# Side-chain replacements in a minibinder against a Butyrivibrio transcriptional regulator

The target is a Butyrivibrio transcriptional regulator containing an XRE-family helix-turn-helix domain.

Target sequence: METNNMRAIGGRVRMLRVQKGMSQEELARKLRFGSRSMVSEFESGKRALSSANVIDYASFFDVSSDWILFGSGDKEKKEYATEVDAMLQAFYSIRNPRARKVAIEQVRALSVL

Starting binder sequence: PSERARRIAREAVRRLRSAPDPKDPAVIAAVAREVKRRFGLSEKQAELVKEELALLVEMGWIYDEPLALLMLLAYMEDYGIGEEDAQ

Predicted starting complex, target first:
């Protein structure tokens, strides 16, 4: 009902295409839709995305289906290959070099537990 | 996109961002009408600009100026708004 606004979903999928510099015709071809007008109708909210359409958009643009449907959550998919990758991600989000040194010292202190 | 299209988009986004209540449909319509008057847009073109501005407000994208400009310019290009006459 209110949680699946077709105009809002259409706006989000249009943003994904525009940010990639793609025409509607190019996207229709890439996603194997029948015509450019199908993309245009999705983007204007005249046509609802099916579950399969959402999956196709999410996979092609590498974004979460929840973001497409609801505008909530992380737009980009997060993939943690290992705990090491998650740790590196958190560490490099610290921009201040002195704060990075403190973070290293704190991790080292935990190693004696 | 043409320089005229860029000026139209910048003026529309600037006016709407500086308005006291950009979510008000009357404010959005007033912005579209002023842009129509200033740049000589057709009634159809002004209505299309109004519809895109309304979407930018609804999505909250109007508060991200680079995104708002990008989206409005792409929309105008799709509809031929702001194209200079060839010659």
């Amino acid at each position: 009902m209110e949680t699946n606004n077709m105009r809002a979903i259409g706006g989000r999928v249009r943003m994904l295409r525009v940010q990639k510099g793609m025409s509607q015709e190019e996207l229709a071809r890439k996603l194997r839709f029948g015509s450019r007008s199908m993309v245009s109708e999705f983007e204007s909210g005249k046509r609802a995305l099916s579950s399969a359409n959402v999956i196709d958009y999410a996979s092609f643009f590498d974004v979460s289906s929840d973001w497409i449907l609801f505008g909530s959550g992380d737009k980009e998919k997060k993939e943690y290959a290992t705990e090491v990758d998650a740790m590196l991600q958190a560490f490099y989000s610290i921009r201040n070099p002195r704060a990075r040194k403190v973070a290293i010292e704190q991790v080292r202190a935990l190693s004696v537990l | 996109p043409s320089e005229r299209a860029r000026r139209i988009a910048r003026e529309a986004v600037r006016r709407l961002r500086s308005a006291p209540d950009p979510k008000d449909p009357a404010v959005i319509a007033a912005v579209a009408r002023e842009v129509k008057r200033r740049f000589g847009l057709s009634e159809k073109q002004a209505e299309l600009v109004k519809e895109e501005l309304a979407l930018l407000v609804e999505m909250g994208w109007i508060y991200d100026e680079p995104l708002a400009l990008l989206m409005l310019l792409a929309y105008m290009e799709d509809y031929g708004i702001g194209e200079e006459d060839a010659q």

All structures and binding outcomes described here are computational predictions, not measurements.

## Trial 1: Glu58Asn + Trp61Phe + Leu70Gln

In the starting binder, Glu58 forms a salt bridge with target Arg7 and a hydrogen bond with Asn5. The binder's loop residue Trp61 covers target Gly11, Arg12 and Met15, and its Leu70 touches target Val18. The triple replacement comes out behind in the prediction, leaving the starting design as the incumbent. No reliable complex emerges, and the loss cannot be assigned to any one change.

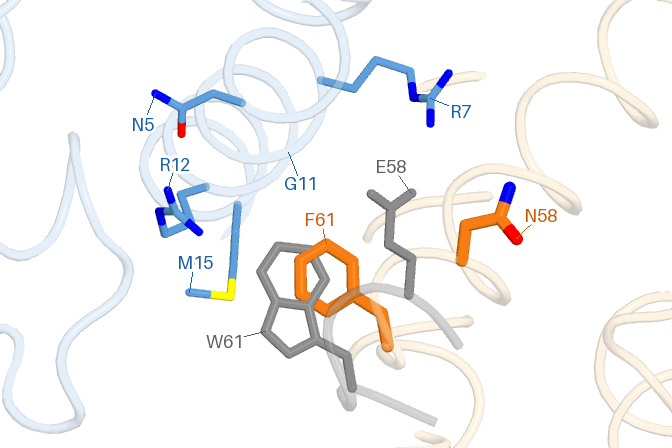
Trp61Phe + Glu58Asn, with old side chains in gray, new ones in orange, and target Asn5, Arg7, Gly11, Arg12 and Met15 in blue. Here and below, any dashes link polar atoms that lie close in one sampled model; some don't hold up in repeat predictions, and the text doesn't count them.

## Trial 2: Leu70Lys

Leu70, on the binder's fourth helix, rests against target Val18. With lysine here, predicted affinity is far higher, and the variant becomes the incumbent. Lys70 keeps the same contact, so packing alone does not explain the gain. Possibly its hydrocarbon stem serves the valine while its charged tip suits the solvent.

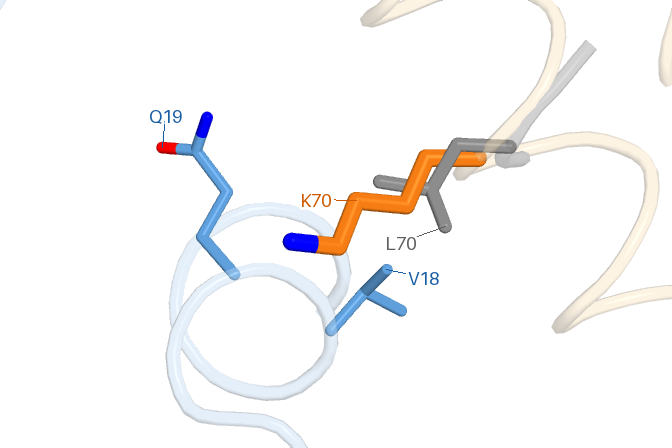
Leu70Lys beside target Val18 and Gln19.

## Trial 3: Glu58Leu

On the binder's third helix, Glu58 pairs with target Arg7. The leucine variant underperforms in silico and is dropped. Leu58 lies against target Asn4, which in this setting apparently does not repay the lost salt bridge.

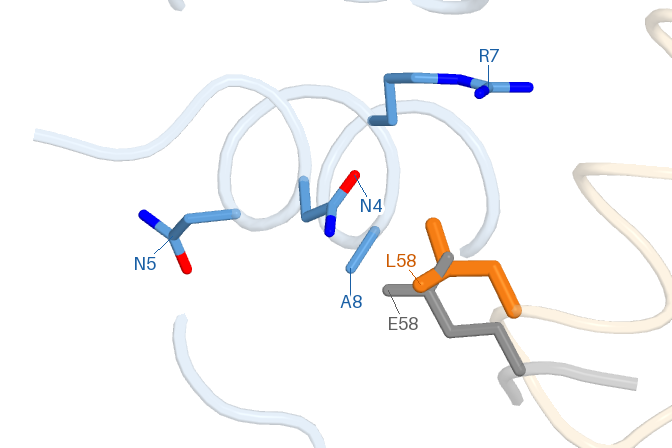
Glu58Leu with target Asn4, Asn5, Arg7 and Ala8.

## Trial 4: Met59Gln + Lys70Asn + Tyr75His

Binder Met59 touches target Ala8 and Arg12, while Lys70 and Tyr75 of the binder meet target Val18 and Arg14, respectively. The predicted effect of replacing all three is negative, and the incumbent stays. Gln59 and His75 hydrogen-bond to target Arg12 and Arg14, but Asn70 hardly reaches target Val18. Binder Ala74 also leaves that valine, and binder Asp78 trades a salt bridge with target Arg17 for a hydrogen bond with Ser40. The new bonds may be too little compensation.

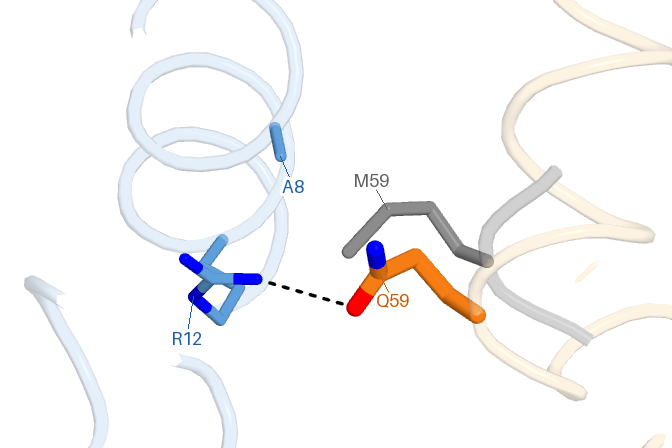
Met59Gln beside target Ala8 and Arg12.

## Trial 5: Met71Asn

From the binder's fourth helix, Met71 nestles among target Arg14, Met15 and Val18. Asparagine is expected to hurt greatly and is not kept. The variant cannot be placed confidently on the target, probably because a short polar amide is a poor substitute for a long nonpolar chain on this patch.

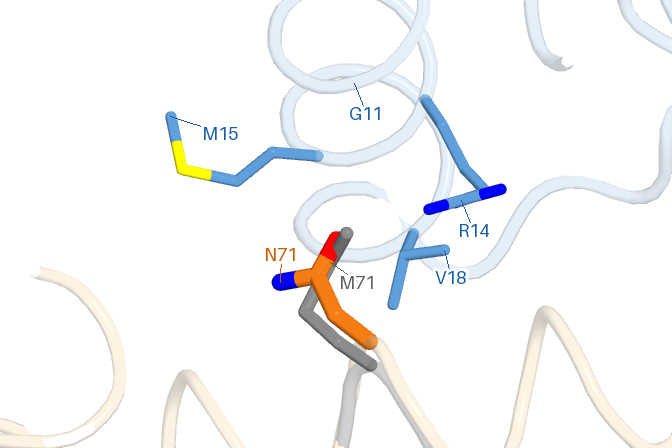
Met71Asn with target Gly11, Arg14, Met15 and Val18.

## Trial 6: Leu55Arg + Tyr75Leu

Binder Leu55, on the third helix, only grazes target Arg7, Gly11 and Arg14, while binder Tyr75 leans on that same Arg14. The pair of replacements comes out ahead in the prediction and is carried forward.

Arg55 contacts target Gly11 and hydrogen-bonds to the backbone of target Glu43, despite the nearby positive charges of Arg7 and Arg14. Leu75 scarcely meets target Arg14, which now forms a salt bridge with binder Asp78, and the backbone of Asp78 bonds to target Arg36. Removing the aromatic ring may make room for this network, although neither replacement is tested alone.

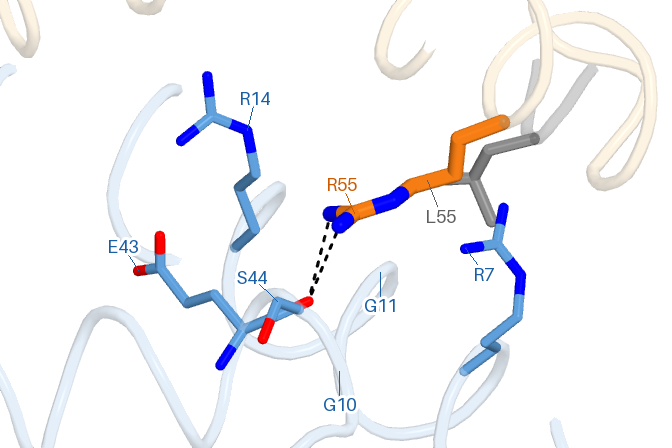
Leu55Arg among target Arg7, Gly11, Arg14 and Glu43.

## Trial 7: Glu58Leu

Binder Glu58 still pairs with target Arg7, now in a design carrying Arg55 and Leu75. This time leucine outperforms glutamate in silico and joins the incumbent. Leu58 lies along target Arg7, while binder Arg55 no longer sits near that charge and packs against target Arg14. Reduced repulsion may explain why the replacement fares differently than in trial 3.

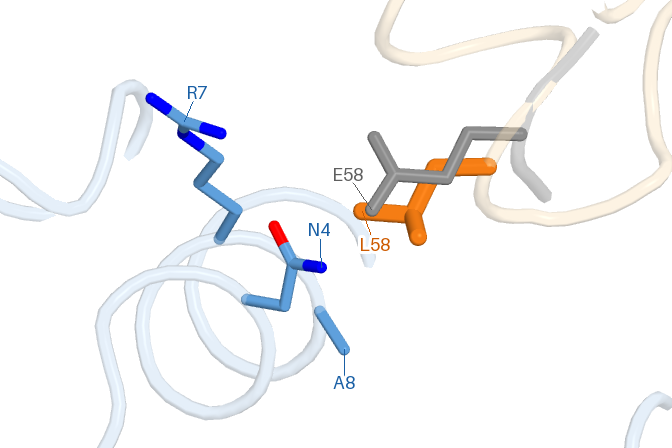
Glu58Leu with target Asn4, Arg7 and Ala8.

## Trial 8: Met59Leu

Met59, on the binder's third helix, now touches only target Ala8. Predicted affinity is far lower with leucine, so the incumbent stands. Leu59 reaches target Ala8, Gly11 and Arg12, and binder Trp61 gains contact with that arginine, but binder Arg55 loses its packing against target Gly11 and Arg14. These shifts do not clearly account for so large a loss.

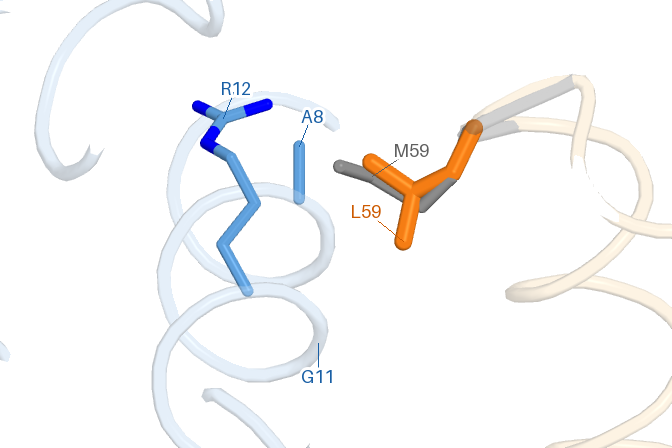
Met59Leu near target Ala8, Gly11 and Arg12, with the old binder laid onto the new pose.

## Trial 9: Arg55Phe + Trp61Phe + Ala74Gly

Binder Arg55 contacts target Gly11 and Arg14, binder Trp61 covers target Gly11 and Met15, and binder Ala74 meets target Val18. The variant comes out far behind in the prediction and is discarded. It yields no dependable binding arrangement. Glycine could loosen the fourth helix, and the phenylalanines may fit poorly, but these effects cannot be separated.

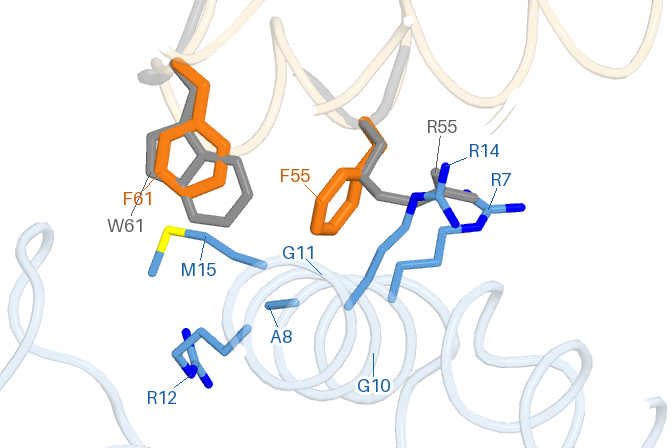
Arg55Phe + Trp61Phe laid onto the earlier design's pose, near target Arg7, Gly11, Arg14 and Met15.

## Trial 10: Pro1Met + Met59Leu + Met76Ala

Binder Met59 touches target Ala8, whereas the binder's terminal Pro1 and fourth-helix Met76 make no lasting target contact. Together the replacements are expected to help, and all three enter the incumbent.

Leu59 sits against target Ala8 and Gly11, binder Trp61 regains target Arg12, and binder Tyr79 hydrogen-bonds to target Gln24, although the binder's Arg55 and Leu67 lose packing. Since Met59Leu alone fares badly, one or both companions presumably act indirectly, perhaps by altering how the helices settle.

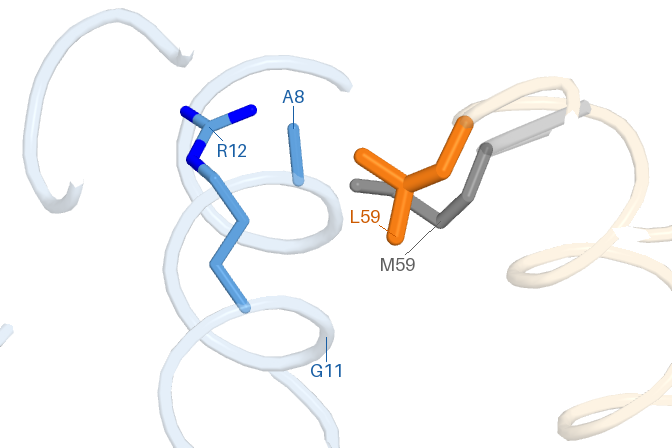
Met59Leu with target Ala8, Gly11 and Arg12.

## Trial 11: Asp78Lys

Asp78, on the binder's fourth helix, forms salt bridges with target Arg14 and Arg17. It also touches the target's Gln24, bonds through its backbone to Arg36 and lies near Glu43. The predicted effect of reversing its charge is strongly negative, and aspartate stays. No trustworthy complex is obtained, most likely because lysine turns attraction to the arginines into repulsion.

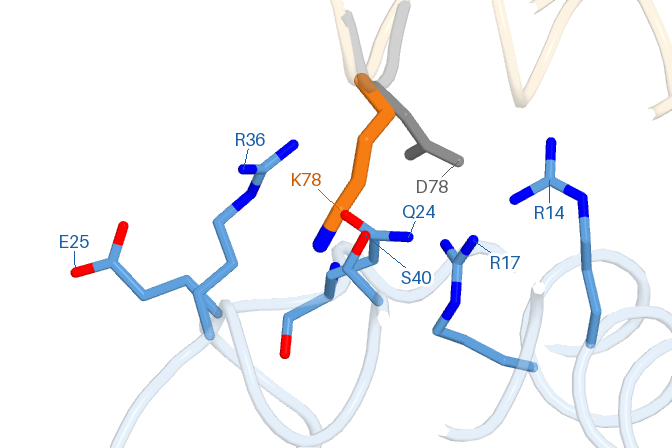
Asp78Lys laid onto the earlier design's pose, near target Arg14, Arg17, Gln24 and Arg36.

## Trial 12: Arg55Leu + Leu59Met + Lys70Leu

Three binder positions return to their starting residues. Beforehand, Arg55 lies near target Arg14, Leu59 contacts target Ala8 and Gly11, and Lys70 touches target Val18 and Gln19, hydrogen-bonding to the latter. The variant underperforms the incumbent by a wide margin in silico and is set aside. All three restored residues touch the target, but the Gln19 bond disappears and binder Leu58 loses target Asn4, Arg7 and Ala8. Losing Lys70 plausibly contributes, given trial 2.

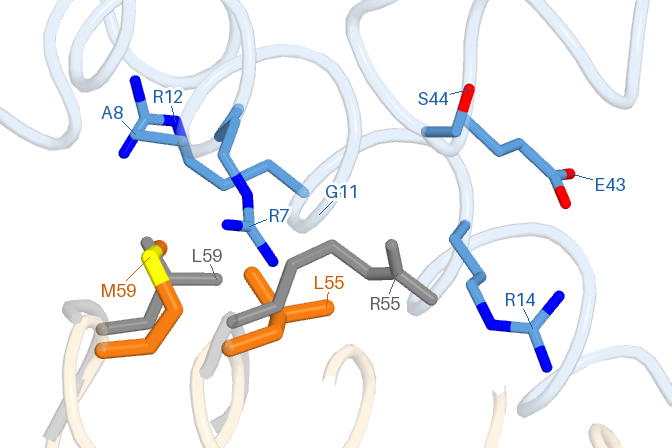
Arg55Leu + Leu59Met with target Arg7, Ala8, Gly11, Arg12 and Arg14.

## Trial 13: Arg55Asn

Binder Arg55 sits close to the like charge of target Arg14. With neutral asparagine, predicted affinity is lower, so arginine is retained. Asn55 touches target Arg7 and hydrogen-bonds to its backbone. These seemingly favorable contacts leave the result unexplained.

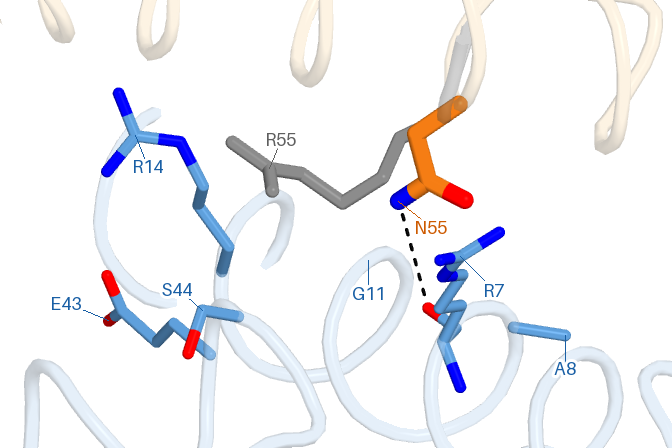
Arg55Asn among target Arg7, Gly11, Arg14 and Glu43.

## Trial 14: Glu51Gln + Glu52Arg + Lys70Ser

On the binder's third helix, Glu51 brushes target Lys46 and Glu52 forms a salt bridge with target Arg14. Binder Lys70 engages target Val18 and Gln19. Replacing all three is expected to hurt severely, and the incumbent is unchanged. The modelled placement is uncertain, but Arg52 could repel target Arg14, and serine lacks lysine's reach.

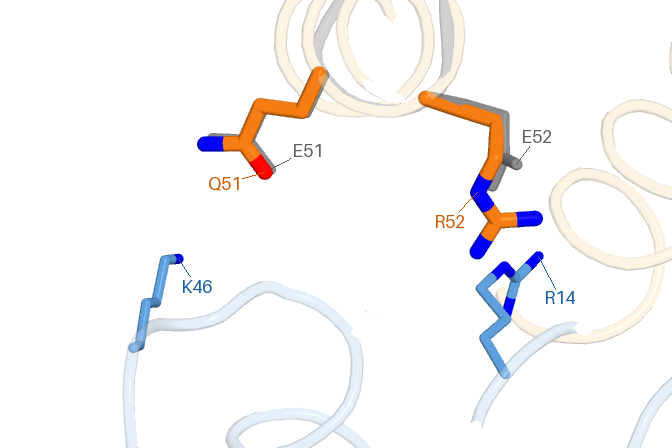
Glu51Gln + Glu52Arg laid onto the earlier design's pose, beside target Arg14 and Lys46.

## Trial 15: Leu67Ile + Met71His + Leu75Phe

Binder Met71 packs among target Arg14, Met15 and Val18. Flanking it on the same helix, Leu67 skims target Met15 and Gln19, and Leu75 grazes target Arg14. This combination falls far behind in the prediction and is not adopted. No convincing complex results. As in trial 5, a more polar residue at position 71 is a likely cause, though here it is not isolated.

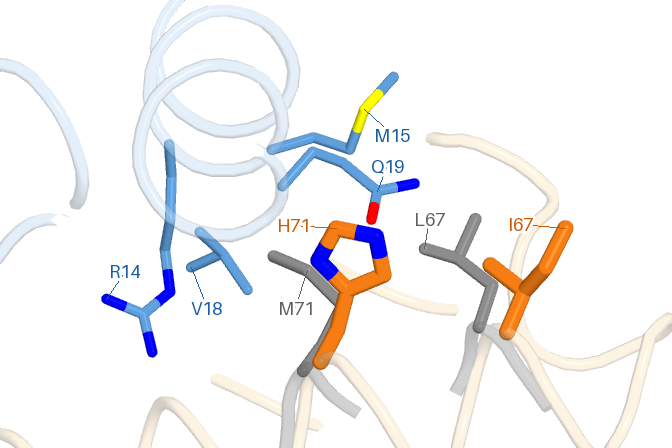
Met71His + Leu67Ile laid onto the earlier design's pose, with target Arg14, Met15, Val18 and Gln19.

## Trial 16: Trp61Asp

Binder Trp61 spreads across target Gly11, Arg12 and Met15. Aspartate has a negative predicted effect, and the incumbent stays. Asp61 makes only glancing contact with target Met15. The binder's Glu52 and Leu67 gain packing against target Arg14 and Met15, respectively, but apparently too little to replace the broad indole ring.

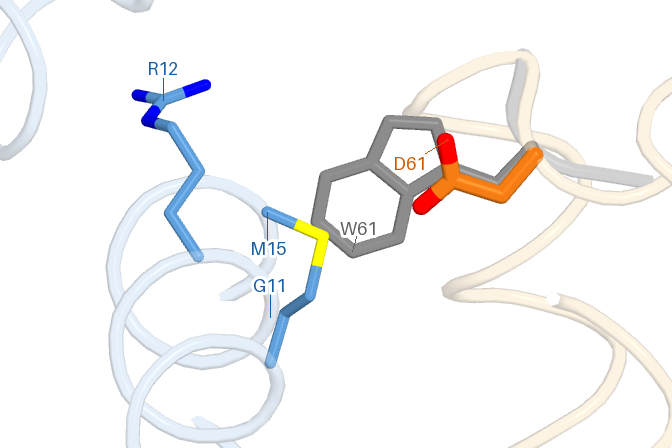
Trp61Asp beside target Gly11, Arg12 and Met15.

## The accumulated replacements

The best design is that of trial 10, with far higher predicted affinity than the start. It carries Pro1Met + Leu55Arg + Glu58Leu + Met59Leu + Leu70Lys + Tyr75Leu + Met76Ala.

Final binder sequence: MSERARRIAREAVRRLRSAPDPKDPAVIAAVAREVKRRFGLSEKQAELVKEELARLVLLGWIYDEPLALKMLLALAEDYGIGEEDAQ

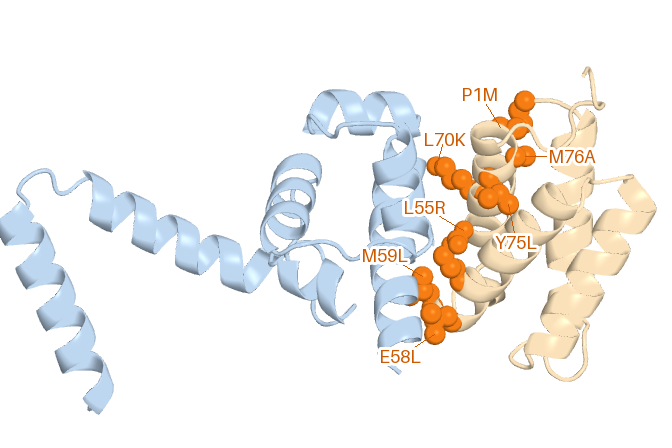
The final complex, with the target in pale blue, the binder in pale orange and side chains that differ from the start as orange spheres.

## What the target wants from a binder

The predictions favor nonpolar cover along the target helix running from Asn4 to Gln19. On the binder, this means a large aromatic at 61 and a long nonpolar chain at 71, supported by Leu58, Leu59 and the small Ala74. Position 70 favors lysine, which can both lie against target Val18 and hydrogen-bond to Gln19.

They also favor acidic residues facing the target's Arg14 and Arg17, supplied by binder Glu52 and Asp78, with binder Tyr79 bonding to target Gln24 and Ser40. Charge alone is an incomplete guide, since arginine is preferred to asparagine at binder position 55. Context matters too: Leu58 is favored only after Arg55 and Leu75 arrive, and Leu59 only in the design with Met1 and Ala76.

The clearest things to avoid in the binder are a positive charge at 78 and short polar side chains at 61 or 71. Arginine at 52, glycine at 74 and shorter polar residues at 70 are also suspect, although that evidence comes only from combined replacements.